# Fitting a two-helix minibinder to a DNA-invertase

Target, from a Vibrionaceae DNA-invertase: MQYGYVVRDNDLGIQTKALNDYGCRDIFDDQDIRQVISRLKPGDTLVVWRLDKLANTIASMQQTLDAIHAAGATVWSMNEKFNSGAASKELLYKLMNVIAAAEK

Starting binder, 91 residues: SLEEEMEEELKKFRKKARKKMKEFKPELDELEEELEEEAEEAEEGSEEGEEVEEELEDVREMKKQLKPFFPLFIRLYRKKLKKKAKKKLQQ

Predicted starting complex, target first:
Amino acid sequence: MQYGYVVRDNDLGIQTKALNDYGCRDIFDDQDIRQVISRLKPGDTLVVWRLDKLANTIASMQQTLDAIHAAGATVWSMNEKFNSGAASKELLYKLMNVIAAAEK
Amino acid sequence: SLEEEMEEELKKFRKKARKKMKEFKPELDELEEELEEEAEEAEEGSEEGEEVEEELEDVREMKKQLKPFFPLFIRLYRKKLKKKAKKKLQQ
Repeated sequence: MQYGYVVRDNDLGIQTKALNDYGCRDIFDDQDIRQVISRLKPGDTLVVWRLDKLANTIASMQQTLDAIHAAGATVWSMNEKFNSGAASKELLYKLMNVIAAAEK
Repeated sequence: SLEEEMEEELKKFRKKARKKMKEFKPELDELEEELEEEAEEAEEGSEEGEEVEEELEDVREMKKQLKPFFPLFIRLYRKKLKKKAKKKLQQ
């Protein structure tokens, strides 16, 4: 199944429009991402307008993606054209580790 | 001001992050070259040749993804700085 995820921030309008234009019928909003993940099943896809809507730090982004993968699901992010089930997830993880060092 | 401090920290992070991201492109270019050579040497239709072609597609996709990931890291770090600034004002 394919589910949209939006956060209620200053970008709510653009997130909602992008997901509707993409054809997502089921959209989670105003929910903790951890609660959303607990409802995902193997083969599900979580769709976001932009990848930063999944987390508030570089460290928590990796944790969130790990949890989605542990549920058997994947992420599609429109802005980055990122598929977490593809090789670009490994690039993202390597970069997050390297960039996290730049935070220090 | 807190806003000036945040923008200076973001500027420092942006510079460090850009440097780190630039270092990845040559590594992917080198890997792509190695895989292209392996693909040329592999027997057409072999399992090994097919695996190399899949790895080559993966590397090419990774190269396309470097550009959009940079703004992602900037946005995440900005969120972190905003949270720190908000906590500081509450003290």

The site on the target combines a nonpolar surface (Leu51, Ile58, Phe82 and the helical run of Leu91, Leu92, Leu95, Met96, Val98 and Ile99) with charged residues, including Arg50, Asp52, Glu80, Lys94 and Glu103. Binder helix 1 lies along the target's residues 91 to 103, while helix 2 also reaches the loops and strand nearby.

All structures here are models, and every stated effect on binding comes from a computed assessment of the interface rather than an experiment. Each design is compared with its parent, the best design up to that point.

## Between target Asp52 and Glu80

Changing binder Leu72 to Asn gives a design that ranks far higher than the start. The leucine rests against target Leu51 and Asp52, whereas the asparagine hydrogen-bonds to the Asp52 backbone and to Glu80. A small amide probably suits this spot because it satisfies polar groups that a hydrocarbon can only cover. This design becomes the parent.

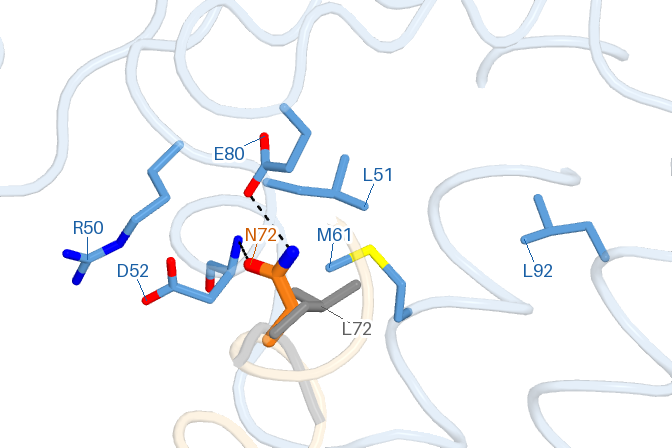
Binder Leu72 to Asn, with the old side chain in gray, the new one in orange, and target residues including Leu51, Asp52 and Glu80 in blue. Here and below, any dashes link polar atoms that lie close in one sampled model; the discussion ignores those that don't recur across predictions.

## Helix 1 and the surface around target Ile99

With Met21 to Ile in the binder, the design ranks worse. Methionine reaches both Leu95 and Ile99 of the target, but isoleucine retains only Ile99, and binder Lys20 also loses contacts. Since both side chains are nonpolar, the likely difference is reach and shape. Met21 stays.

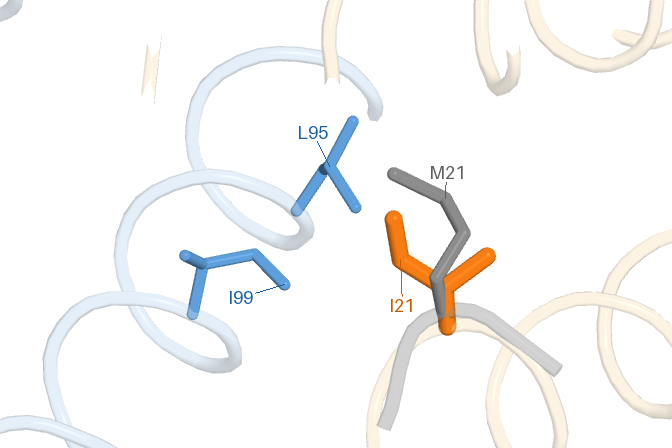
Binder Met21 to Ile, beside target Leu95 and Ile99.

Binder Phe13 to Ile makes a far poorer predicted binder. The parent's ring lies across target Ile99, Ala102 and Glu103. The variant cannot be placed reliably on the target, so its contacts are unknown, though a small branched side chain plausibly fails to replace a broad ring. Phe13 is retained.

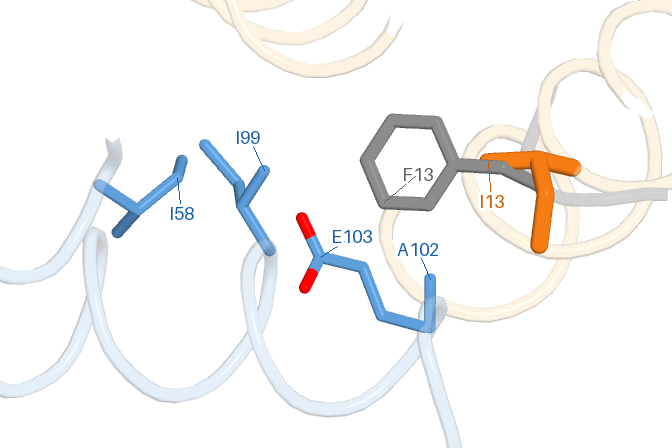
Binder Phe13 to Ile, with target Ile58, Ile99, Ala102 and Glu103.

## Helix 2 beside target Glu80 and Leu91

Substituting binder Pro68 to Asp leaves the ranking essentially unchanged. Either residue touches target Glu80, and small gains and losses elsewhere may cancel. Pairing two acids carries no evident cost here, but the substitution is not adopted.

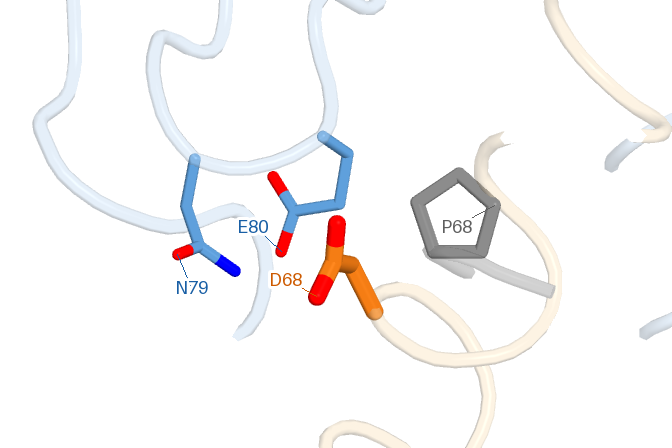
Binder Pro68 to Asp, next to target Asn79 and Glu80.

When the binder's substitution is Met62 to Asp, the design ranks far lower. Methionine nestles among target Leu91, Leu92 and Leu95. Aspartate keeps only Leu91 of these and hydrogen-bonds to the Ser88 backbone. That bond apparently cannot repay the lost nonpolar contact and the cost of drawing a charge out of water. The parent stands.

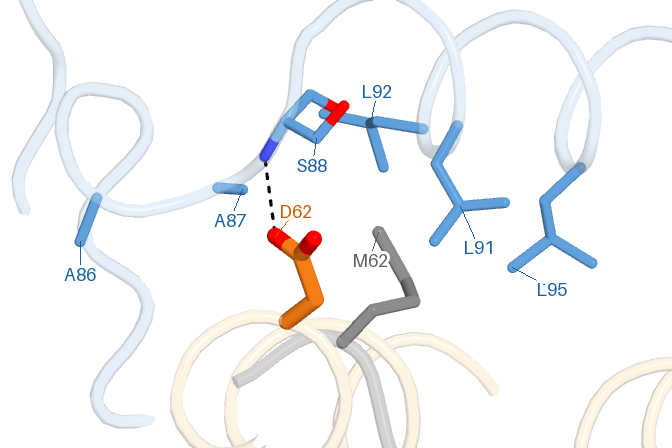
Binder Met62 to Asp, with target Ser88, Leu91, Leu92 and Leu95.

## Across both binder helices

Together, binder Phe24 to Glu, Gln65 to Leu and Pro68 to Asp rank far worse. Position 24 leaves target Lys94 and Leu95 for Val98. Leu65 trades a hydrogen bond to the target's Glu80 backbone and contact with Phe82 for Ser88 and Leu91, while Asp68 only grazes Glu80. Asp68 alone is neutral on this parent, so suspicion falls on the other substitutions or on the combination. None is kept.

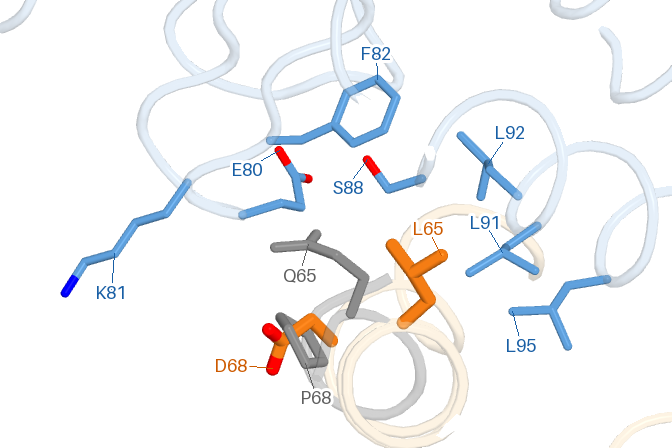
Binder Gln65 to Leu and Pro68 to Asp, with target residues including Glu80, Phe82, Ser88 and Leu91.

The binder combination of Ala17 to Trp, Glu61 to Asp and Phe73 to Ser also ranks far lower. Phe73 sits against target Ile58, Leu95, Met96 and Ile99, whereas serine merely brushes the isoleucines. Trp17 adds target Ala102 to its contact with Ile99, and either acid at 61 hardly reaches target Ala86. Removing the ring from a nonpolar patch is a plausible cause, although the bulky tryptophan could contribute. The parent is unchanged.

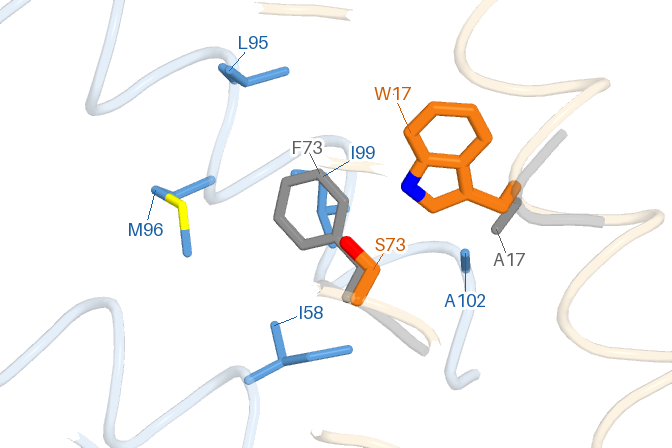
Binder Phe73 to Ser and Ala17 to Trp, with target Ile58, Leu95, Met96, Ile99 and Ala102.

A design carrying Glu8 to Ala, Phe24 to Glu and Met62 to Asp is a much poorer predicted binder. Binder position 8 makes no lasting contact in either form. Glu24 forms a salt bridge with target Lys94 but loses Leu95, and Asp62 again keeps just Leu91 of the leucines. Asp62 causes a large drop by itself, so this rejected design says little about position 24.

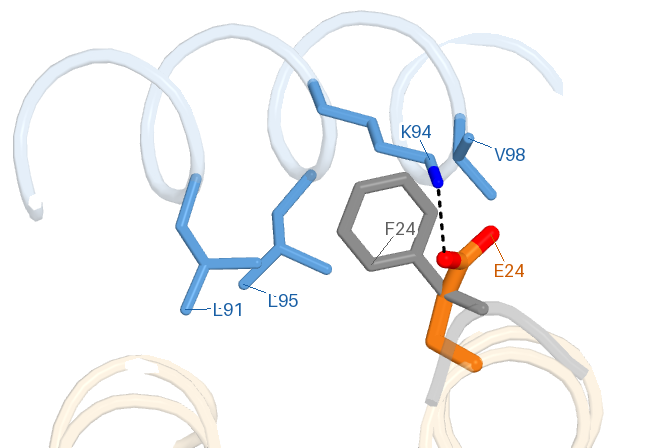
Binder Phe24 to Glu, with target Leu91, Lys94, Leu95 and Val98.

Making Lys16 to Met, Gln65 to Trp and Phe73 to Tyr in the binder yields a far worse ranking. Met16 keeps target Ala102 but lacks the lysine's hydrogen bond to the Lys104 backbone. Trp65 spreads over target Phe82, Asn83, Ala86 and Ala87, giving up the bond to Glu80. Tyr73 loses target Leu95 and brings a hydroxyl to nonpolar surroundings. Any of these could matter, and all are discarded.

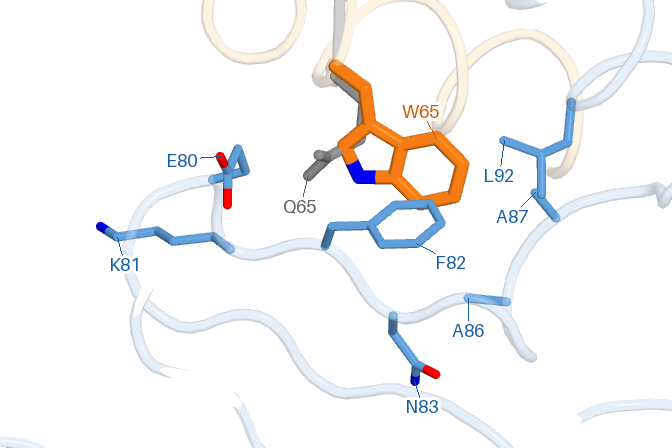
Binder Gln65 to Trp, with target residues including Glu80, Phe82, Asn83, Ala86 and Ala87.

Binder Glu33 to Lys ranks about level with the parent. Neither side chain holds a contact with the target, which probably explains why reversing the charge matters so little. Glu33 remains.

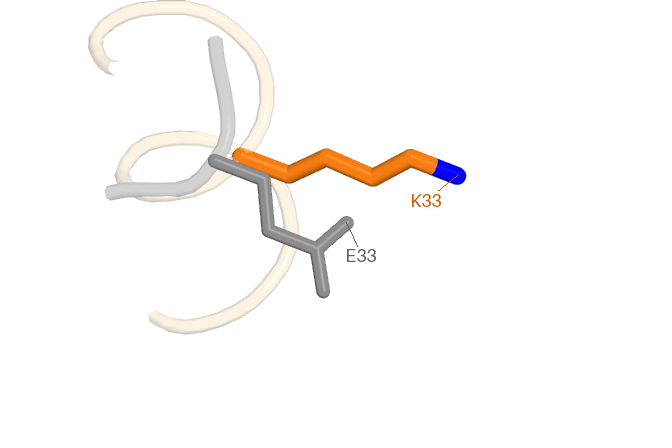
Binder Glu33 to Lys, with no target residue near enough to be drawn.

## Along helix 2, from target Ala86 to Arg50

With Glu61 to Arg, Phe69 to Met and Arg75 to Leu in the binder, the design ranks higher. Arg61 hydrogen-bonds to the backbone of target Ala86, which the glutamate scarcely touches. Met69 keeps target Leu51 and Phe82 but lets go of Leu92. Leu75 still lies against target Arg50 and Asp52, without setting a positive charge beside Arg50. The new bond and reduced repulsion may both help, but their shares cannot be separated. This design is the new parent.

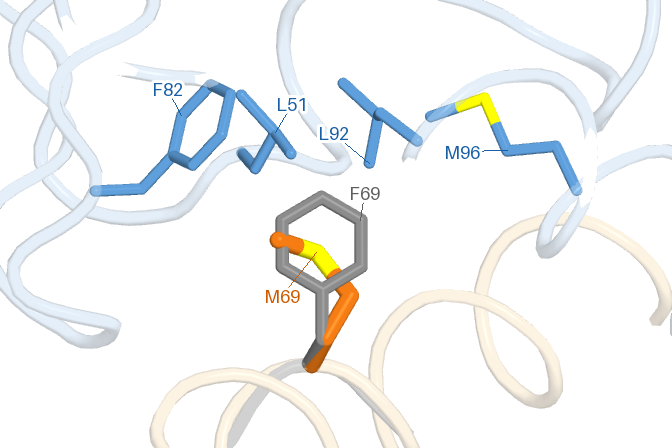
Binder Phe69 to Met, with target Leu51, Phe82, Leu92 and Met96.

On this parent, binder Met62 to Asp ranks far worse. Methionine contacts target Leu91 and Leu92, and aspartate only Leu91. The same result in a second background strengthens the inference that the leucines need a nonpolar partner, and Met62 stays.

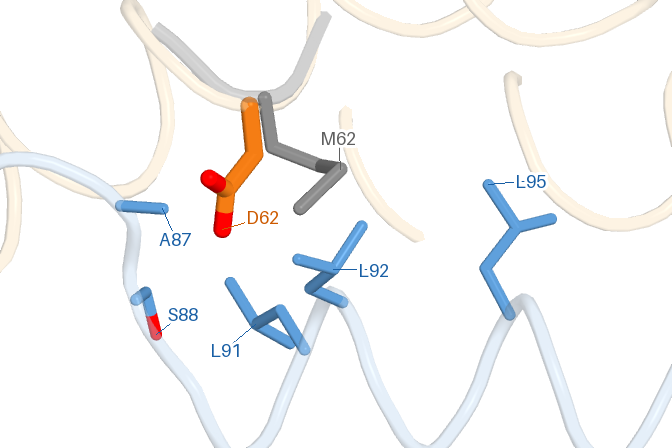
Binder Met62 to Asp, with target Ala87, Ser88, Leu91, Leu92 and Leu95.

Binder Pro68 to Asp now ranks lower. Aspartate makes only glancing contact with target Glu80, and binder Gln65 loses its hold on target Glu80 and Phe82. Repulsion between the acids may contribute, but the contacts do not explain why the earlier parent tolerates it. Pro68 is kept.

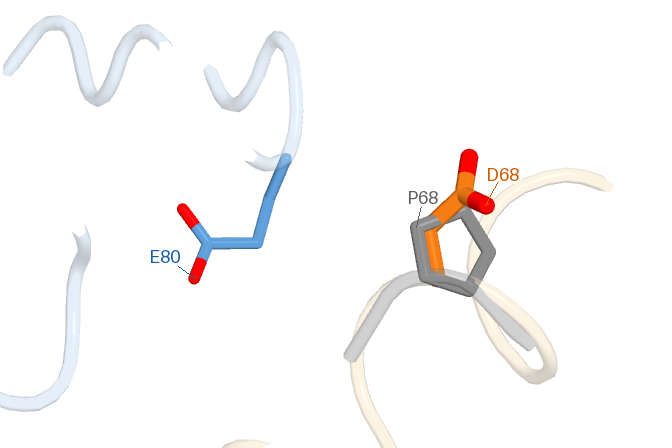
Binder Pro68 to Asp, beside target Glu80.

Combining Met62 to Asp with the reversions Met69 to Phe and Leu75 to Arg gives a far poorer predicted binder. Asp62 leaves the target's leucines for Ala87 and Ser88, bonding to the Ser88 backbone. Phe69 touches target Leu51, Leu92 and Met96, while Arg75 gains a salt bridge to target Glu80 but again sits near Arg50. Asp62 could account for the fall, so the reversions cannot be judged. The parent stands.

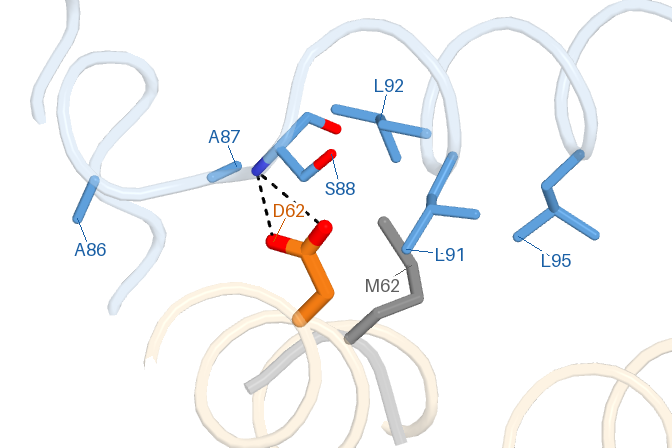
Binder Met62 to Asp, with target residues including Ala87, Ser88, Leu91 and Leu92.

Taken alone, binder Gln65 to Leu ranks much the same as the parent and is not adopted. Leucine keeps target Phe82 but cannot hydrogen-bond to the Glu80 backbone, so that bond appears dispensable here. This points tentatively to Glu24 in the earlier design containing Glu24, Leu65 and Asp68, though the parents differ.

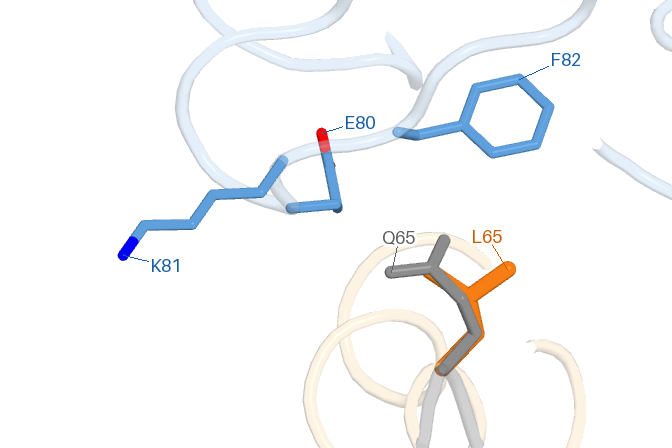
Binder Gln65 to Leu, with target Glu80, Lys81 and Phe82.

The binder substitutions Met62 to Asp, Met69 to Phe and Lys84 to Glu together rank far lower. Asp62 touches target Ser88 and Leu91 but loses Leu92. Phe69 adds target Glu80 and Leu92 to Leu51 and Phe82, and position 84 has no persistent contact either way. The ring's wider contact evidently does not rescue Asp62, and the design is set aside.

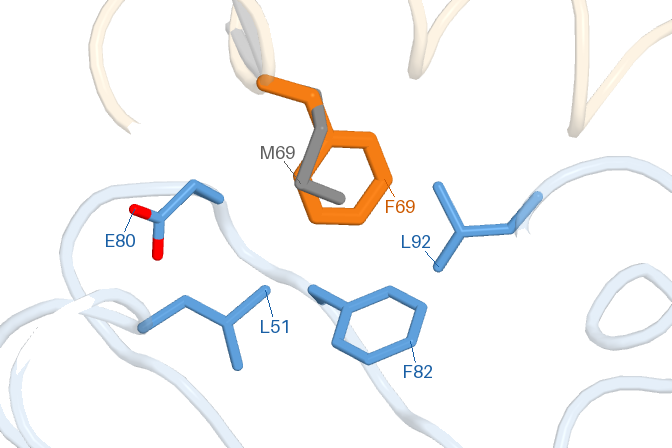
Binder Met69 to Phe, with target Leu51, Glu80, Phe82 and Leu92.

## The whole interface

The best design carries Glu61 to Arg, Phe69 to Met, Leu72 to Asn and Arg75 to Leu. It ranks far better than the start, and its interface is predicted with confidence.

Final binder: SLEEEMEEELKKFRKKARKKMKEFKPELDELEEELEEEAEEAEEGSEEGEEVEEELEDVRRMKKQLKPMFPNFILLYRKKLKKKAKKKLQQ

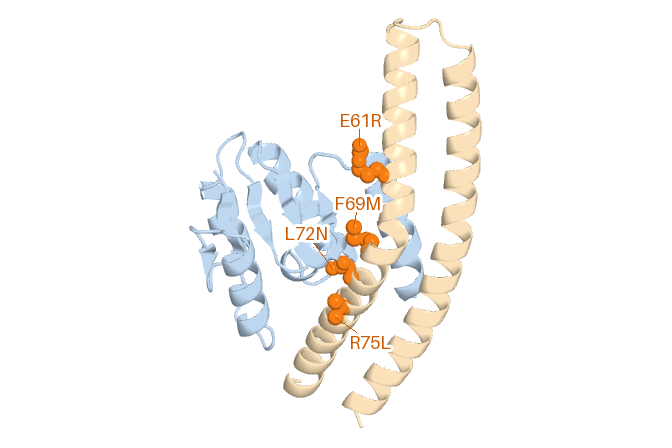
The final complex, with the target in pale blue, the binder in pale orange and the side chains that differ from the start as orange spheres.

The predictions favor nonpolar side chains with enough reach along the target's Leu91 to Ala102 helix. Single substitutions support binder Phe13 by target Ala102 and Glu103, Met21 across target Leu95 and Ile99, and Met62 against target Leu91 and Leu92. Binder Phe24 and Phe73 also appear worth keeping, although they are changed only alongside other residues.

At the polar border, the clearest preference is for a small hydrogen-bonding side chain, binder Asn72, between target Asp52 and Glu80. Binder Arg61 reaching the target's Ala86 backbone, Met69 against Leu51 and Phe82, and uncharged Leu75 beside Arg50 are favored as a set. Binder position 65 accepts glutamine or leucine, and position 33 either charge.

The predictions weigh against isoleucine at binder positions 13 and 21, aspartate at 62 and, depending on the parent, aspartate at 68. On this target, a new hydrogen bond or salt bridge is not expected to make up for uncovering the leucines.